# Designing a minibinder for a threonyl-tRNA synthetase editing domain

The starting design is a 68-residue minibinder that lays its β-strands and loops against a bacterial protein containing a threonyl-tRNA synthetase editing domain.

Target: MARIYPHGTVRWVALPEMVKLYPVRIWSEMDGVRLWRQDPGMKMLMLHVSDFWYRSHCRNLETEEERQQEATVAGGAVLAWIHVEPHDLDDRVTAVRKAIKNLKWHARKVEVEQVVLHSFAHLAEQTAEPEASRSIIEEVGERLVSVGFQVHHTPWGYFNEFKMHVEGPGIAKVFKSF

Starting design: MKKIIDRENGVAMVKKGDISYLIVDRNMGKPVEDGKYEYLILAFDKDGRMIAQQNEVLTEEELEELFE

Modelled complex:
Amino acid sequence: MARIYPHGTVRWVALPEMVKLYPVRIWSEMDGVRLWRQDPGMKMLMLHVSDFWYRSHCRNLETEEERQQEATVAGGAVLAWIHVEPHDLDDRVTAVRKAIKNLKWHARKVEVEQVVLHSFAHLAEQTAEPEASRSIIEEVGERLVSVGFQVHHTPWGYFNEFKMHVEGPGIAKVFKSF
Amino acid sequence: MKKIIDRENGVAMVKKGDISYLIVDRNMGKPVEDGKYEYLILAFDKDGRMIAQQNEVLTEEELEELFE
């Protein structure tokens, strides 16, 4: 059962009874014996938002300088939640190319020219090193700018507050693993 | 069989009371245990503020019961 604490400065509340069931990862060479295995490749959740606001809440990475960033992205955008996995580093060129392909596809489908890139390490069980993840996401952003998109980045290395309106059609919400 | 998740896109949005839930099938329809799937669940209040995030390992029936 989900439990939600709606107020205060804490935005990330674990659901007590369900969180204690956090899976233990066991890797085995026996076919089908693993507790679970996600497909390799970058994971990306894409949301068509008509309204998006963010504010840095607190540092997630202590190496980041303390700073405050807050913005509203006016007009429609694709908000991309990107989880970079260690495997993506083995063929970075392909990972970046496929990320751009999917973002262009979704942006055209929902008729927007803005993309918001958000690093989000909760779509897979393994996560690339922070600097490698940042580097890939920045390259995706640079490539999207070069083909005519307006690109925004949420604050790197921060837990963030979000306010958004996700559009109603089914195509407004797409999850990809590539 | 209930159709909470759009298998083509791996995502659903479900409202229960004043809270909206975005549900992501992290494994795109592949079970992680016998009949169970791993979901990322994000929750938003009526004003669109994101107020919760949790990963859950559930059967489709258990997922549906959460949102009945």

Every structure and every effect on binding described here is a computer prediction, not a measurement.

Binder Asn9 and Gly48 make backbone hydrogen bonds with target Phe175 and Met164, and binder Met50 makes one with target Phe162. On one side, binder Val11, Met13, Leu22 and Val24 cover target Leu45, Leu47, Val166 and Lys173 to Phe175. On the other, binder Leu40, Leu42 and Phe44 meet target Phe120, Trp81 and Met164, respectively, while binder Gln53 hydrogen-bonds to target His122.

All substitutions are in the binder. Each mutant is made from, and compared with, the best design so far.

## 1. Positions 11 and 56

Val11 to Leu with Glu56 to Asp is predicted to be very harmful. Leu11 keeps valine's contacts and reaches target Leu45, and Asp56 gains salt bridges with target Arg11 and Arg25. However, the binder moves, and its Asn9 loses the backbone bond to target Phe175. The longer leucine may push the chains out of alignment.

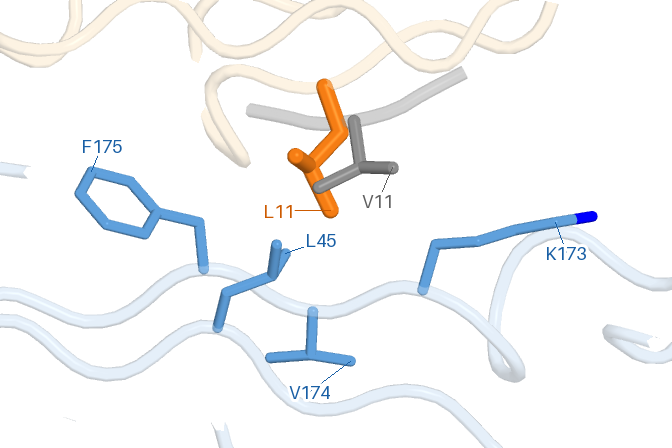
Val11 to Leu beside target Leu45, Lys173, Val174 and Phe175, with the old side chain gray, the new one orange and the target blue. Each close-up shows one of several predicted models, with close polar atoms joined by dashes; only those that persist from model to model count as bonds in the text.

## 2. Positions 11 and 66

With Val11 to Ser and Leu66 to Glu, predicted affinity decreases. Ser11 trades nonpolar contact with target Lys173, Val174 and Phe175 for a hydrogen bond to the Lys173 backbone, while Glu66 newly reaches target Gly8, Thr9 and Val10. Both mutants suggest that position 11 suits a compact hydrophobic residue, though neither isolates it.

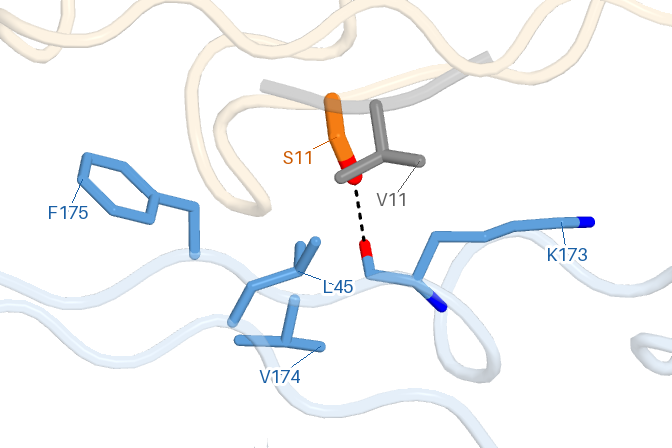
Val11 to Ser near target Leu45, Lys173, Val174 and Phe175.

## 3. Positions 57 and 66

Val57 to Phe with Leu66 to Lys outperforms the starting design in silico and becomes the best design so far. Neither position, in the fourth strand and the helix respectively, touches the target consistently before or after. The binder repositions, but the contacts do not explain the gain.

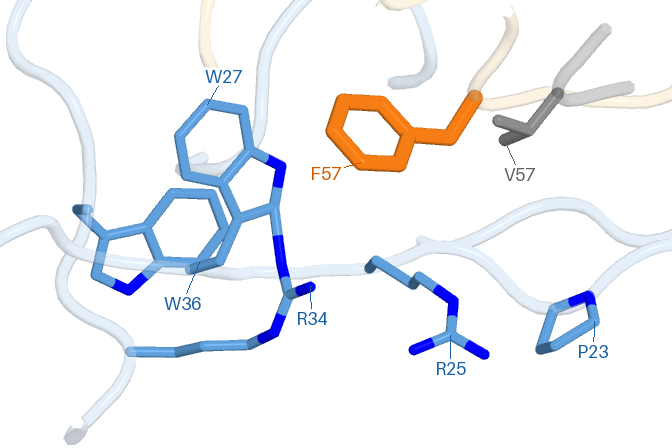
Val57 to Phe with target Arg25, Trp27, Arg34 and Trp36.

## 4. Positions 27 and 42

The predicted effect of Asn27 to Asp and Leu42 to Tyr is strongly negative. No reliable bound arrangement emerges, so new contacts cannot be read. Binder Asn27 had no lasting contact, whereas Leu42 rested against target Trp81, where a bulky ring with a polar hydroxyl may fit poorly.

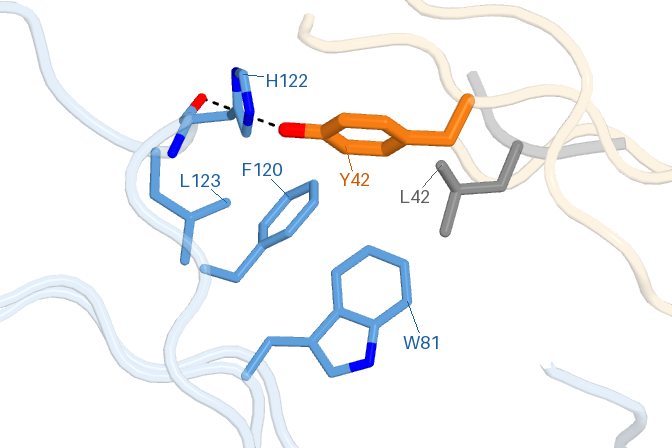
Leu42 to Tyr among target Trp81, Phe120, His122 and Leu123.

## 5. Positions 32 and 44

Val32 to Thr together with Phe44 to Leu is predicted to be helpful, and both are carried forward. Loop position 32 has no regular target contact with either residue. Leu44 keeps phenylalanine's contact with target Met164, and the binder resettles so that its Glu8 meets target Gly170. The smaller hydrophobic side chain may allow a better fit.

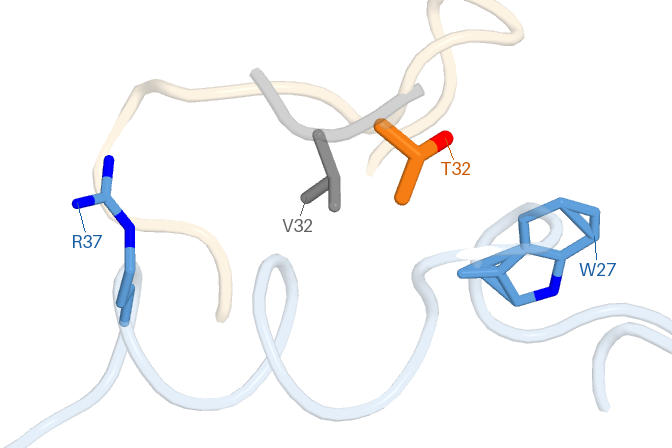
Val32 to Thr with target Trp27 and Arg37.

## 6. Positions 8, 22, 52 and 53

Glu8 to Gln, Leu22 to Ser, Ala52 to Ser and Gln53 to Tyr together underperform in silico. Ser22 loses target Leu47 and only grazes Lys173, and Gln8 loosens the contact with target Gly170. Tyr53 retains target Phe120 and His122, while Ser52 makes no lasting contact. Lost hydrophobic cover at position 22 is a plausible cause.

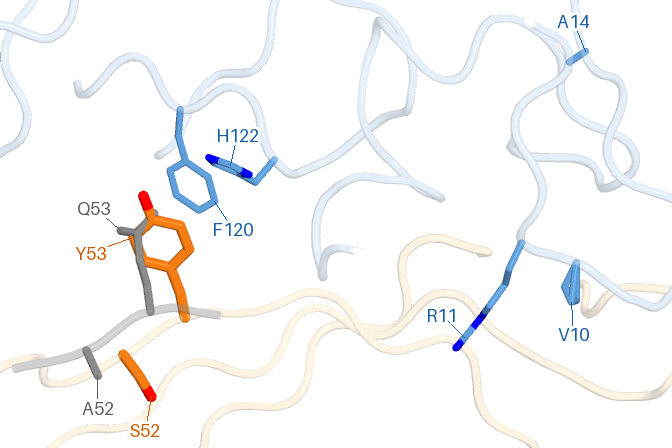
Gln53 to Tyr and Ala52 to Ser near target Val10, Arg11, Phe120 and His122.

## 7. Positions 38, 53, 54 and 56

Combining Glu38 to Asp, Gln53 to Glu, Gln54 to Pro and Glu56 to Val is predicted to be damaging. Asp38 reaches target Trp36 but remains near the like-charged Glu125. Glu53 keeps target Phe120 but loses His122. Positions 54 and 56 stay out of regular contact, although proline, lacking a backbone NH, could disturb their strand.

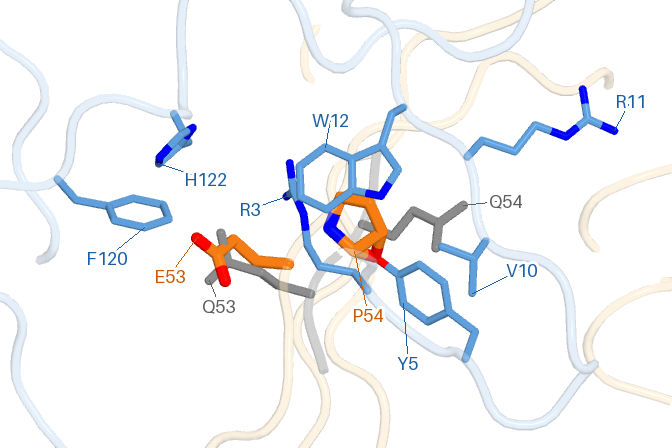
Gln53 to Glu and Gln54 to Pro near target Trp12, Phe120 and His122.

## 8. Positions 40 and 42

Predicted affinity decreases sharply with Leu40 to Ala and Leu42 to Phe. Ala40 gives up target Phe120, which Phe42 now touches along with Trp81. The binder shifts, and its Met50 loses side-chain contact with target Phe162. Apparently, extra bulk at one position of this strand cannot replace bulk removed from the other.

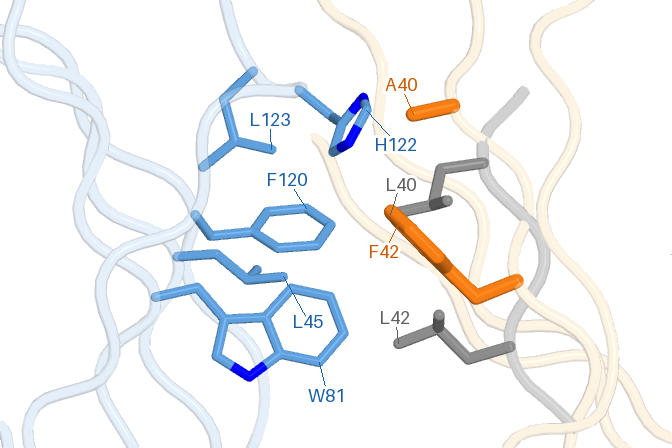
Leu42 to Phe and Leu40 to Ala among target Trp81, Phe120 and His122.

## 9. Positions 30 and 43

Lys30 to Gln with Ala43 to Ser is predicted to be tolerated, without a gain, and is not kept. Neither original residue held the target consistently, and of the new pair only Gln30 brushes target Trp36. Binder Asn9 loses its backbone bond to target Phe175, so that loss alone need not be costly.

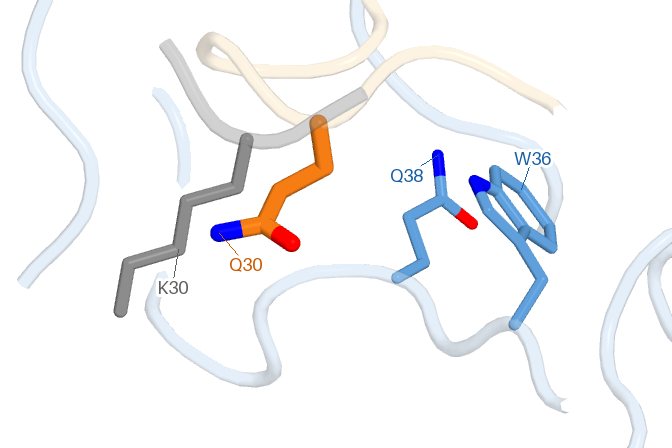
Lys30 to Gln beside target Trp36 and Gln38.

## 10. Positions 13, 25, 27 and 66

For Met13 to Gln, Asp25 to Arg, Asn27 to Arg and Lys66 to Met, the predicted effect is negative. Gln13 hydrogen-bonds to target Lys173 but loses Val166. Arg25 grazes target Phe175 as aspartate did, while Arg27 and Met66 gain target Trp36 and Met18, respectively. These peripheral additions may not repay the lost nonpolar contact at position 13.

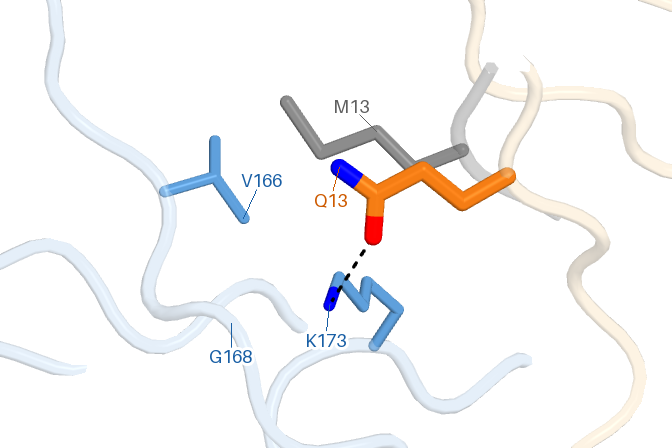
Met13 to Gln near target Val166, Gly168 and Lys173.

## 11. Positions 44 and 54

Leu44 to Val with Gln54 to Met is predicted to be harmful. Met54 gains a contact with target Met18, but the shorter Val44 hardly reaches target Met164. Read alongside mutant 5, this suggests that position 44 needs leucine's intermediate size.

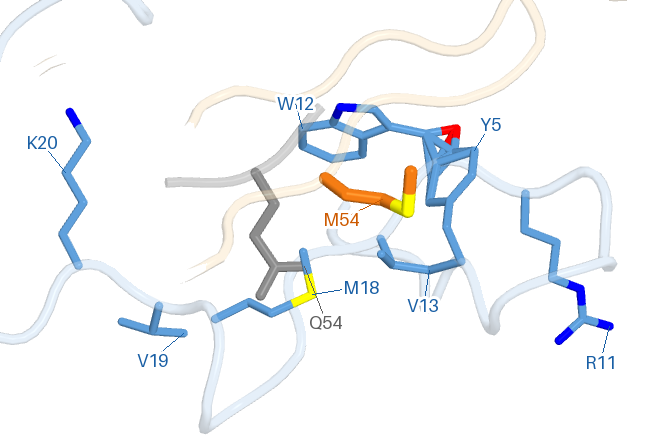
Gln54 to Met near target Trp12, Val13 and Met18.

## 12. Positions 42 and 49

The mutant carrying Leu42 to Ala and Arg49 to Met underperforms in silico. Met49 lies against target Trp53 and Lys163, which arginine only skimmed. Ala42 loses target Trp81, and binder Leu22 and Leu40 move against that ring instead. With larger and smaller replacements both appearing in poorer mutants, leucine seems well matched to position 42.

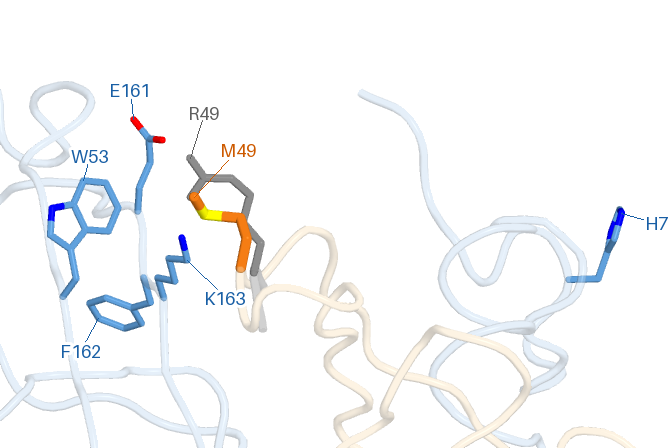
Arg49 to Met beside target Trp53, Glu161, Phe162 and Lys163.

## 13. Positions 10, 12, 55 and 68

With Gly10 to Tyr, Ala12 to Gly, Asn55 to Gln and Glu68 to Ser, predicted affinity increases, giving a new best design so far. Tyr10 rests against target Phe175, which glycine scarcely reached. Gln55 lightly touches target Trp27 as well as His122, and positions 12 and 68 remain without regular contacts. The backbone of binder Arg26 also regains a hydrogen bond to target Gln38. The new aromatic contact is an attractive explanation, but it is not tested alone.

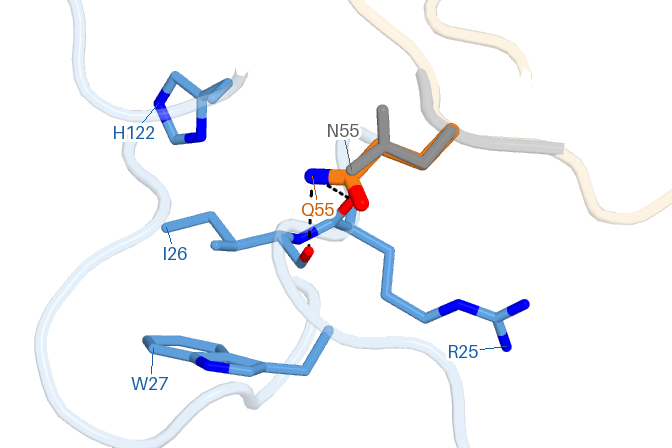
Asn55 to Gln near target Trp27 and His122, with the old binder laid onto the new pose.

## 14. Positions 38 and 40

Glu38 to Asp with Leu40 to Lys is predicted to be severely damaging. Position 38 loses its salt bridge with target Arg34 and its contact with Trp36, and position 40 loses target Phe120. Neither new residue finds a lasting partner. Like alanine in mutant 8, charged lysine seems unable to supply the hydrophobic surface that Phe120 favors.

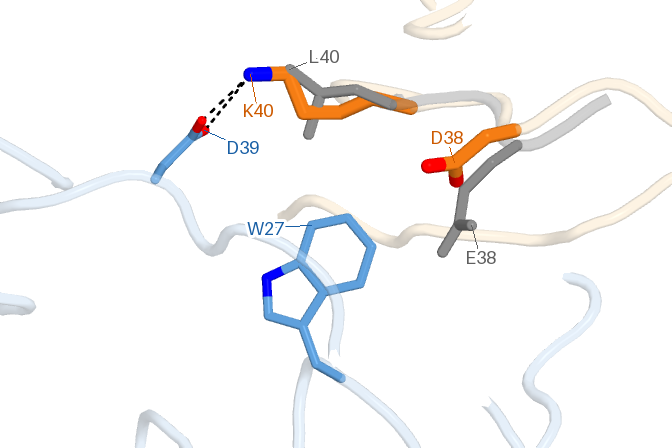
Glu38 to Asp and Leu40 to Lys with target Trp27 and Asp39, the old binder laid onto the new pose.

## 15. Positions 9, 44, 50 and 52

Together, Asn9 to Pro, Leu44 to Phe, Met50 to Ser and Ala52 to Ser have a strongly negative predicted effect. The binder cannot be placed reliably, so any explanation rests on the old contacts. Proline could disrupt backbone pairing with target Phe175, Phe44 restores bulk beside target Met164, and Ser50 is probably too small and polar to cover target Trp81 and Phe162. Position 52 had no regular partner.

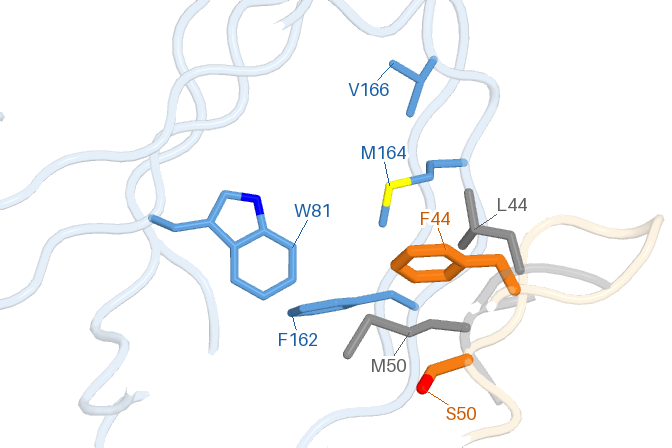
Met50 to Ser and Leu44 to Phe near target Trp81, Phe162 and Met164, with the mutant laid onto the earlier design's pose.

## 16. Positions 38 and 55

Glu38 to His with Gln55 to Glu is predicted to be harmless, but brings no gain and is not adopted. His38 gives up target Arg34 and Trp36, while Glu55 hydrogen-bonds to target His122 and binder Arg26 gains contacts with target His122 and Ala124. These changes may balance out.

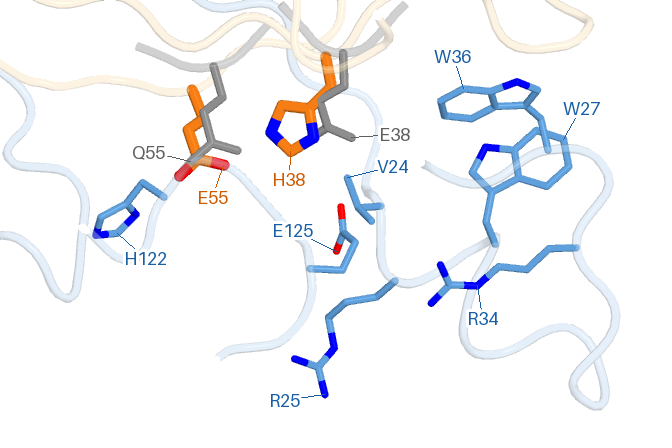
Gln55 to Glu and Glu38 to His with target Arg34, Trp36, His122 and Glu125.

## 17. Positions 22 and 51

Leu22 to Asp with Ile51 to Asn underperforms badly in silico. Asp22 forms a salt bridge with target Lys173 but loses Leu47, and binder Met13 comes away from target Val166 and Lys173. Asn51 merely grazes target Asn160. As with serine in mutant 6, a short polar residue seems to leave this hydrophobic patch uncovered, and the ion pair does not appear to compensate.

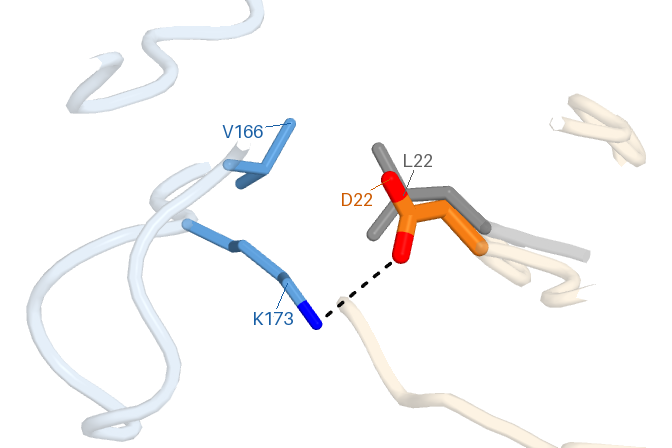
Leu22 to Asp near target Val166 and Lys173, with the old binder laid onto the new pose.

## 18. Positions 38 and 55

Glu38 to Asn with Gln55 to Ala leaves predicted affinity about unchanged and is not retained. Asn38 keeps target Trp36 and exchanges the Arg34 salt bridge for a hydrogen bond to the target's Leu35 backbone. Ala55 still brushes target Trp27. Together with mutant 16, this suggests that the salt bridge is replaceable and points to Lys40 as the likelier problem in mutant 14.

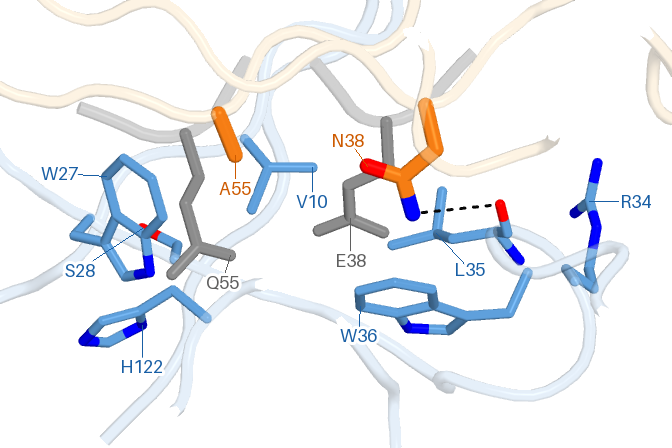
Glu38 to Asn and Gln55 to Ala with target Trp27, Arg34, Leu35 and Trp36.

## What the target wants from a binder

The best design overall is mutant 13, which also carries the substitutions of mutants 3 and 5. It far outperforms the starting design in silico, and its interface is modelled with confidence.

Final design: MKKIIDRENYVGMVKKGDISYLIVDRNMGKPTEDGKYEYLILALDKDGRMIAQQQEFLTEEELEEKFS

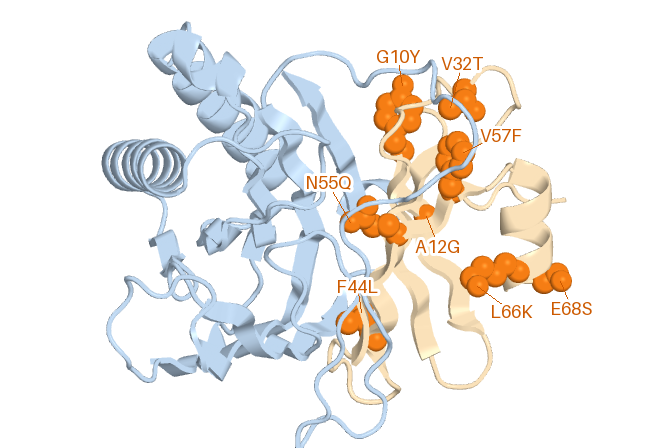
The final complex, with the target pale blue, the binder pale orange and the side chains that differ from the start as orange spheres.

Because substitutions always came in groups, preferences at single positions are inferences. The predictions favor backbone pairing with target Phe162, Met164 and Phe175, supported by hydrophobic side chains of the right size. Around target Leu45, Leu47, Val166 and Lys173 to Phe175, that means binder Val11, Met13, Leu22 and Val24, with aromatic Tyr10 also covering Phe175. Against target Phe120, Trp81, Met164 and Phe162, it means binder Leu40, Leu42, Leu44 and Met50.

At the margins, the predictions favor keeping binder Gln53 beside target His122, and in the final model binder Phe57 lies against target Met30 and Arg34. Binder positions 30, 38 and 55 accept some variation, although both mutants with Asp38 fare worse.

The predictions disfavor small polar or charged residues in the hydrophobic patches, even where they gain a hydrogen bond or salt bridge. They also argue against aromatic rings at binder positions 42 and 44, against shortening the leucines, and possibly against proline in a strand or at a backbone pairing site.